The target was a bacterial DUF2513 domain-containing protein: MKLNPDCIRDILITVESMEYNTAYTLTKLCTQLPSYSEEELNYHCLQLIDAGLLNAKAINVMGQISPQLWRIFDLTYPGHQFLADVRSDTTWNKTKKIAKNVGSESLHALKDIAVGVVTAAIQNQFGSH

The starting antibody Fv, numbered sequentially along each chain, was: VH: QVQLQESGAELVRPGASVKLSCKASGYTFTSYAMNWVKQRPGQGLEWIGNIFPRDGGTNYNQKFKDKATLTVDKSSNTAYIQLSSPTSEDSAVYYCTRWSVGPPYWGQGTTLTVSA VL: DIQLTQSPALMSASPGEKVTMTCSASSSVDYIYWYQQKPRSSPKPWIYLTSDLVSGVPARFSGSGSGTSYSLTISSMEAEDAATYYCQQPQKSPSTFGGGTKLELK

Predicted starting complex, target first:
């Protein structure tokens, strides 16, 4: 499945909004993000787990090739950092535009580009005396 | 809502091949394996096998691999089990069931009676 | 194949009594399902993923366990809880079911 960057950010925003000491099921996540299919949400959660951005567990269900998300517990520390960089629509739209222009919308590339966009914005604040 | 609607009760003679159906609705049929389970009267539950509708891949319980053939029709969201050369041992209720990380869903069951 | 052994095979309980039945697996699994079945009825999904209640299941039911040892508990027996309960491991091929625990009202 092709990575959908907006699905990634929407999942991270949704998980950040969870009450402390709670967990979401895949069904609950689908209810919170009805514009994405269950399959699309599952896929992107697996990518987020593999990338170390999501503290969650996936389990194998017999007869399926890919595991399914069981429970989401929280964002990881890197997950919080990535979300902080891309929460703003301004920063996010710049990040996606740059990723598209360089021909890489991988999660690794989105993370690196987002850091660069935030760094440049900070530097512009210092230069605008 | 997820729903699994099974075909009606069947009465067959020994040796007459029979095919039971399970029509799925309320979810993406190609995203989940369809499982089949047998229950003889007054007995426990036995897993027969499953089929993954996207590619038609099957897994069978060794006990049933020469008895049961699982197929799907993706255009009608329907799974099938065909039982070859039925005997009285095959008289049972047959369930289709879908498993996931959420609640499992079961059809209502199809009663098969194999009678001389 | 992973064998599931349910204990006891038969038990009875009075209204209000706490009921606990067990499901032991011959090798480790990550989760199990529980089913309730009454005479002349299909099995009803009851508990999934070890501890999550299916919608409509009374809160007096709970499930717990991990690895090879799992249990279903009724905190206070009701007459309608008399049934046969089956556990299932749906994770590894071939999927297997326990032999059942028949719970009778005393």
């Amino acid at each position: 499945m092709k990575l959908n960057p907006d699905c990634i950010r929407d999942i991270l925003i949704t998980v950040e909004s969870m009450e402390y000491n709670t967990a979401y099921t895949l069904t609950k996540l689908c209810t919170q993000l009805p514009s994405y299919s269950e399959e699309e949400l599952n896929y992107h959660c697996l990518q987020l787990i593999d990338a170390g951005l999501l503290n969650a567990k996936a389990i194998n269900v017999m007869g399926q090739i890919s595991p399914q998300l069981w429970r989401i517990f929280d964002l990881t520390y890197p997950g919080h950092q990535f979300l902080a960089d891309v929460r703003s629509d301004t920063t996010w739209n710049k990040t996606k535009k740059i990723a598209k222009n360089v021909g890489s919308e991988s999660l690794h590339a989105l993370k690196d580009i987002a850091v660069g966009v935030v760094t440049a914005a900070i530097q512009n604040q210092f230069g605008s005396h | 809502q997820v729903q699994l609607q099974e075909s009606g009760a069947e009465l067959v003679r020994p040796g007459a091949s029979v095919k039971l159906s399970c029509k799925a609705s309320g979810y993406t049929f190609t995203s989940y394996a369809m499982n089949w389970v047998k229950q003889r009267p007054g007995q426990g539950l036995e897993w027969i096998g499953n089929i993954f509708p996207r590619d038609g891949g099957t897994n069978y319980n060794q006990k049933f691999k020469d008895k049961a053939t699982l197929t799907v029709d993706k255009s009608s969201n329907t799974a099938y089990i065909q039982l070859s050369s039925p005997t009285s041992e095959d008289s049972a209720v047959y369930y289709c069931t879908r498993w996931s990380v959420g609640p499992p869903y079961w059809g209502q069951g199809t009663t098969l009676t194999v009678s001389a | 194949d992973i064998q599931l052994t349910q204990s006891p095979a038969l038990m009875s309980a009075s209204p209000g009594e706490k009921v606990t039945m067990t499901c032991s697996a011959s090798s480790s699994v990550d989760y199990i399902y529980w089913y309730q079945q009454k005479p002349r009825s299909s099995p009803k999904p009851w508990i999934y993923l070890t501890s999550d209640l299916v919608s409509g299941v009374p809160a007096r039911f709970s499930g717990s366990g991990s690895g090879t040892s799992y249990s279903l508990t009724i905190s206070s027996m009701e007459a309608e809880d008399a049934a046969t309960y089956y556990c299932q491991q749906p994770q590894k091929s071939p999927s297997t079911f326990g032999g059942g625990t028949k719970l009778e009202l005393k």

All structures and binding effects described here came from computation rather than experiment.

## Mutant 1: VL Y31N + D52N

The predicted interaction of VL Y31N + D52N lost much of the starting design's strength. VL Tyr31 had packed against target Ile59 and hydrogen-bonded to the Asn60 backbone, while VL Asp52 formed a salt bridge with target Arg71. Asparagine offers neither the ring nor the charge, so either loss could have mattered, but the mutant could not be placed reliably.

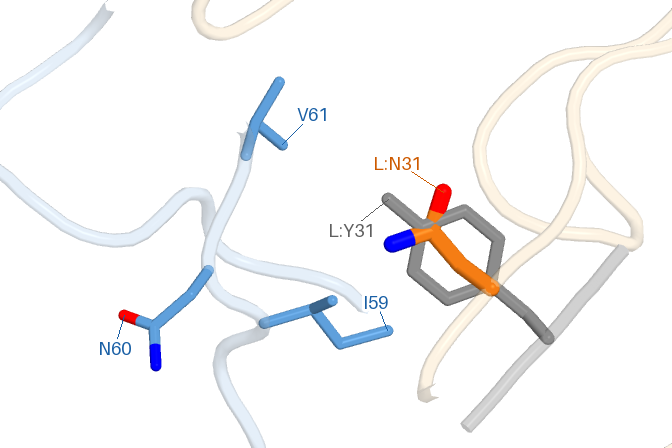
VL Y31N beside target Ile59, Asn60 and Val61, with the old side chain gray, the new one orange and the target blue. Throughout, dashed lines are the polar contacts of just the one model drawn; the discussion ignores those that don't recur across predictions.

## Mutant 2: VH F52I

VH F52I did essentially nothing to predicted binding. The phenylalanine had only grazed target Gly63 and Gln64, and isoleucine settled against Gly63 without evident benefit. The starting design remained the running best.

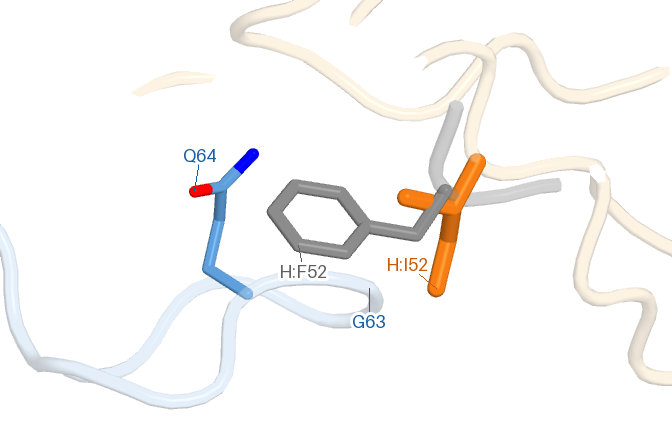
VH F52I near target Gly63 and Gln64.

## Mutant 3: VH V101S

Relative to the running best, VH V101S was predicted to bind better, and it was carried forward. Serine kept valine's packing against target Ile59 and Gln68 and its backbone hydrogen bond to Gln68. It also touched target Trp70 and added hydrogen bonds to Gln68 and the Leu69 backbone, suggesting that a small hydroxyl satisfied polar groups that valine's methyls could not.

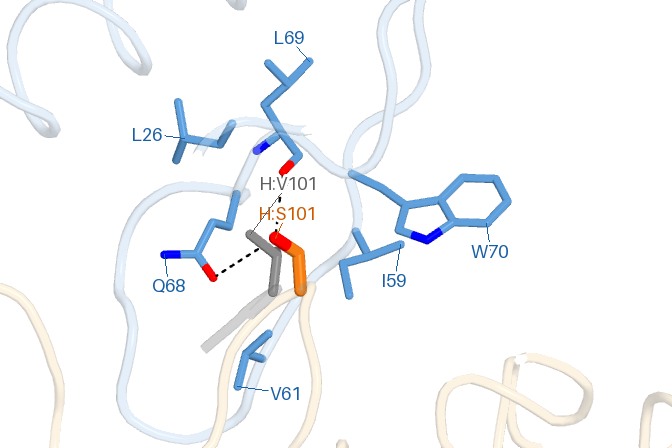
VH V101S among target Ile59, Gln68, Leu69 and Trp70.

## Mutant 4: VL P90F + S93D

VL P90F + S93D was a stronger predicted binder and became the running best. VL Pro90 had merely brushed target Met62, whereas phenylalanine packed against Val61 and made a backbone-to-backbone hydrogen bond with Met62. VL Asp93 lay against that methionine, as serine had. Removing proline may have freed the backbone to pair, but neither replacement was tested alone. Other contacts shifted too, with VH Arg54 losing its salt bridge to target Glu39.

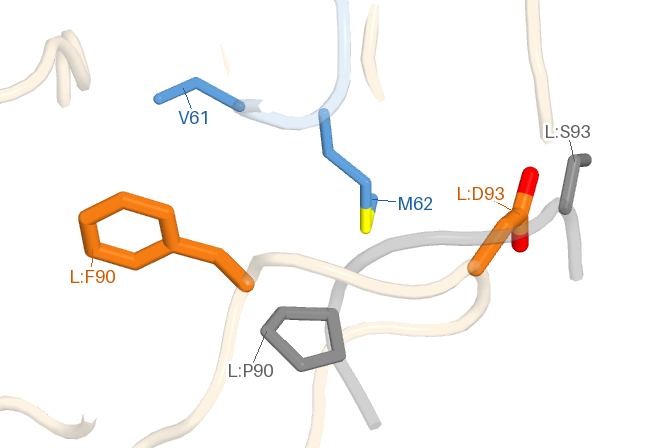
VL P90F + S93D beside target Val61 and Met62.

## Mutant 5: VH G57K + S101V and VL Y31F

With VH G57K + S101V and VL Y31F, the modelled interaction weakened sharply, leaving no trustworthy binding geometry. VH Gly57 had made no steady contact, but VH Ser101 and VL Tyr31 had hydrogen-bonded to the target backbone at Leu69 and Asn60, respectively. Stripping both hydroxyls was a plausible cause.

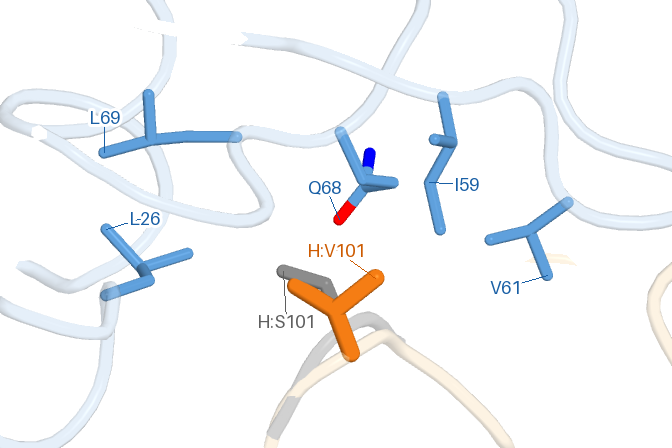
VH S101V near target Ile59, Gln68 and Leu69.

## Mutant 6: VL D93I

VL D93I reduced predicted binding relative to the running best. Both side chains packed against target Met62, and neighbouring binder residues gained contact with it, but VH Ser31 and Ala33 lost backbone hydrogen bonds to target Gln64. Extra hydrophobic packing apparently did not compensate, so the aspartate stayed.

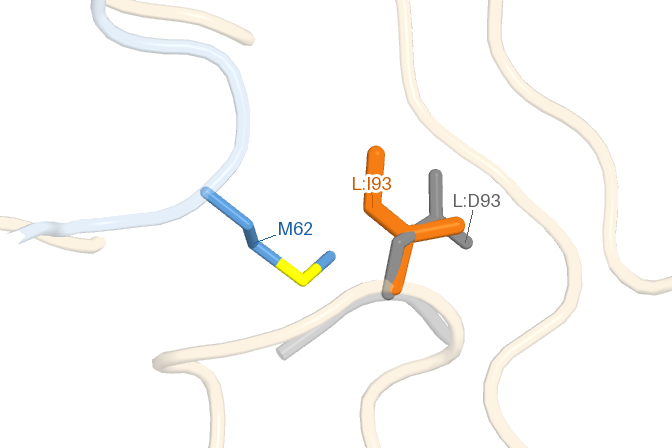
VL D93I against target Met62.

## Mutant 7: VH S31L + A33Y

Relative to the running best, VH S31L + A33Y was expected to bind far worse. The leucine still touched target Glu39 and the tyrosine Gly63, but both positions lost their backbone hydrogen bonds to Gln64. The added bulk may have kept this VH loop from sitting close to the target.

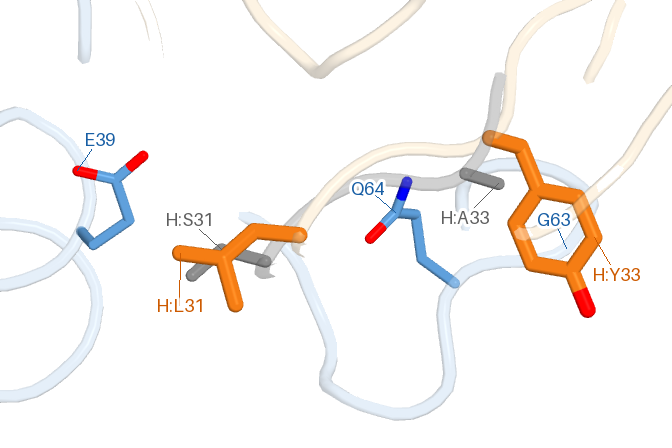
VH S31L + A33Y with target Glu39, Gly63 and Gln64.

## Mutant 8: VH S31H + Y32V and VL F90M

VH S31H + Y32V with VL F90M was a stronger computed binder than the running best, and all three replacements were kept. VH His31 hydrogen-bonded to target Glu39, where serine had only packed, though serine's backbone bond to Gln64 disappeared. VH Val32 traded tyrosine's contacts with target Glu38 and Glu39 for packing against Gln64. VL Met90 preserved phenylalanine's contacts. Histidine is a sensible donor for a carboxylate, but its share of the gain could not be separated.

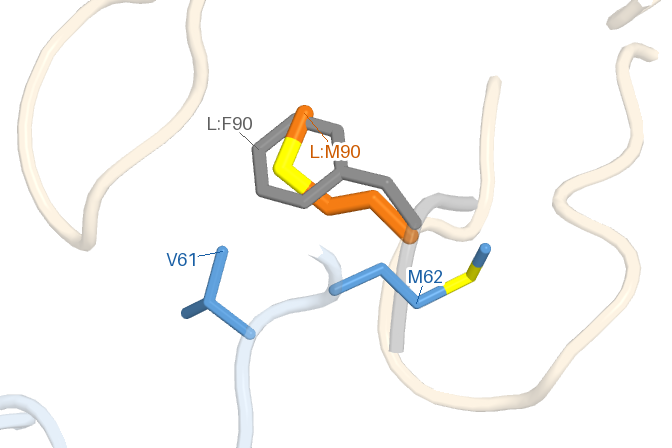
VL F90M beside target Val61 and Met62.

## Mutant 9: VH S100N + G102R and VL Y48L

The predicted interaction of VH S100N + G102R with VL Y48L fell far below the running best. At previously marginal positions, VH Asn100 packed against target Gln64 and VH Arg102 hydrogen-bonded to target Thr27. However, VL Leu48 lost tyrosine's hold on target Thr25 and Thr27, and VH Arg98 lost its salt bridge to target Glu38. Those losses probably outweighed the gains.

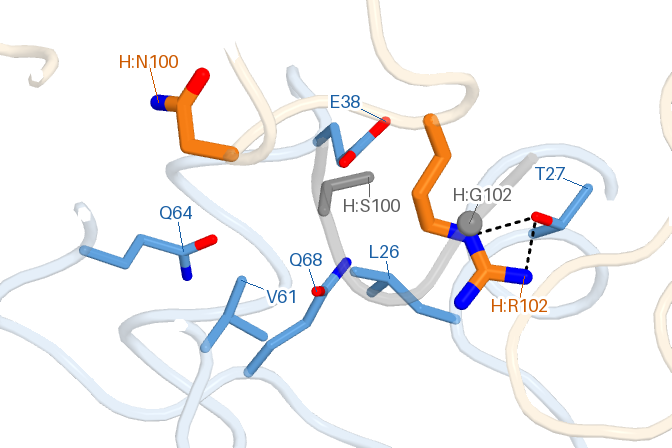
VH S100N + G102R near target Thr27, Glu38 and Gln64.

## Mutant 10: VL S95R

VL S95R greatly reduced predicted binding, and no dependable complex emerged. Serine had rested against target Met62, where a long, charged arginine probably had neither room nor a suitable partner.

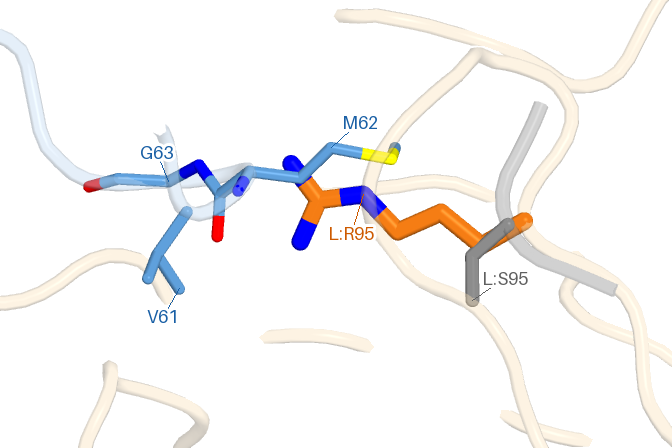
VL S95R overlaid on the earlier design's pose, beside target Val61, Met62 and Gly63.

## Mutant 11: VH S100M + S101E and VL P94Y

VH S100M + S101E with VL P94Y was predicted to bind far worse than the running best, and its placement was uncertain. VH Ser100 and VL Pro94 had scarcely touched the target. Glutamate could not donate VH Ser101's hydrogen bond to the target Leu69 backbone, making it a suspect, although all three replacements added bulk.

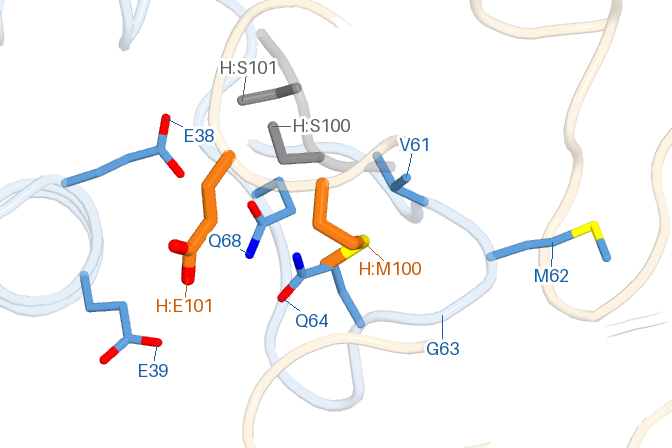
VH S100M + S101E overlaid on the earlier design's pose, near target Glu38, Gln64 and Gln68.

## Mutant 12: VH A33S

Set against the running best, VH A33S was an equivalent predicted binder, and alanine stayed. Serine kept both the packing and the backbone-to-backbone hydrogen bond with target Gly63, suggesting that either small residue fitted.

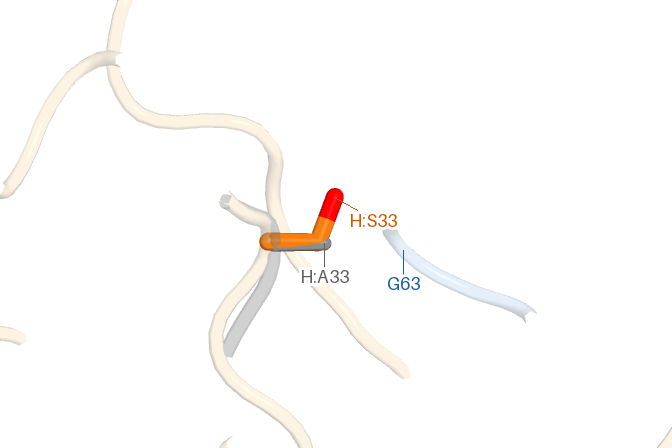
VH A33S against target Gly63.

## Mutant 13: VH A33D + N50M

The modelled interaction of VH A33D + N50M lost a great deal of strength, with no convincing arrangement on the target. VH Ala33 had nestled against target Gly63, while VH Asn50 only skimmed target Met62 and Gly63. A buried charge or crowding by the new methionine could have been responsible.

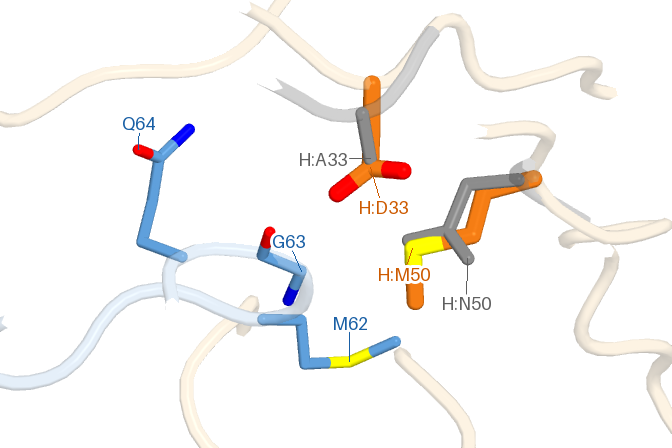
VH A33D + N50M beside target Met62, Gly63 and Gln64.

## Mutant 14: VH V32Y + S100Y

VH V32Y + S100Y lowered predicted binding relative to the running best. Yet VH Tyr32 hydrogen-bonded to target Glu38 and Glu39, and VH Tyr100 to target Thr27, bonds that valine and serine had lacked. Apart from VH Phe52 leaving target Gly63, the contacts did not explain the decline.

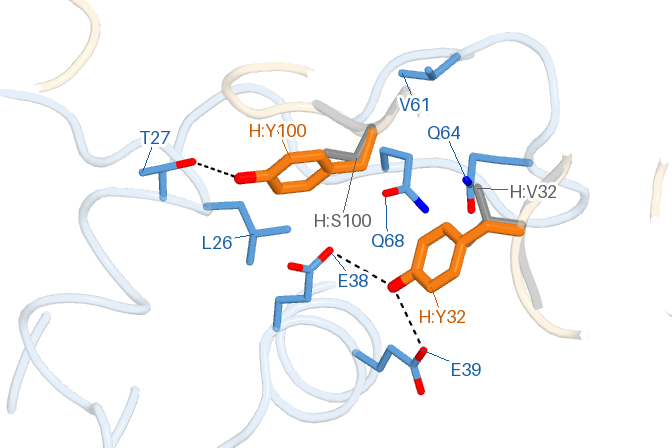
VH V32Y + S100Y among target Thr27, Glu38, Glu39 and Gln64.

## Mutant 15: VH S101R

Relative to the running best, VH S101R was expected to bind far worse. Arginine reached target Leu26 and Glu38 but gave up serine's hydrogen bond to the Leu69 backbone. VH Arg98 also lost its salt bridge to target Glu38, perhaps displaced by the new positive charge.

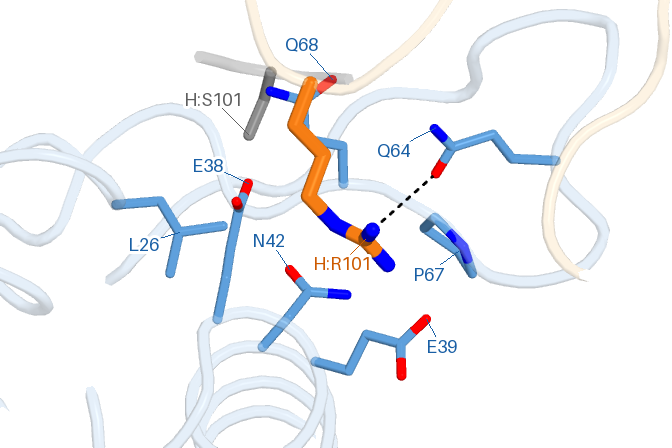
VH S101R near target Leu26, Glu38 and Gln68.

The best design overall was mutant 8, carrying VH S31H + Y32V + V101S and VL P90M + S93D. It was predicted to bind far better than the start, with a confidently modelled interface.

Its sequence was: VH: QVQLQESGAELVRPGASVKLSCKASGYTFTHVAMNWVKQRPGQGLEWIGNIFPRDGGTNYNQKFKDKATLTVDKSSNTAYIQLSSPTSEDSAVYYCTRWSSGPPYWGQGTTLTVSA VL: DIQLTQSPALMSASPGEKVTMTCSASSSVDYIYWYQQKPRSSPKPWIYLTSDLVSGVPARFSGSGSGTSYSLTISSMEAEDAATYYCQQMQKDPSTFGGGTKLELK

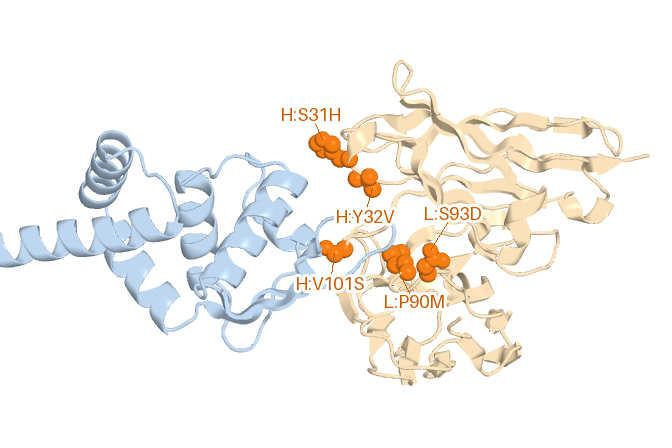
The final complex, with the target pale blue, the binder pale orange and side chains changed from the start as orange spheres.

The predictions favored a binder that hugged the target's Asn60 to Ile65 loop. That meant a small, neutral residue at VH 33, serine at VL 95, aspartate over isoleucine at VL 93, and methionine or phenylalanine at VL 90, with VH Trp47 and Trp99 against target Met62. Polar contacts secured the surroundings: VH Ser101 and VL Tyr31 bonded to the target backbone, VH His31 and Arg98 met target Glu39 and Glu38, VL Tyr48 held target Thr25, and VL Asp52 paired with target Lys28 and Arg71.

The predictions disfavored arginine at VH 101 or VL 95. On the less direct evidence of combined replacements, they also argued against bulk or charge at VH 33 and against giving up VL Tyr31, Tyr48 or Asp52.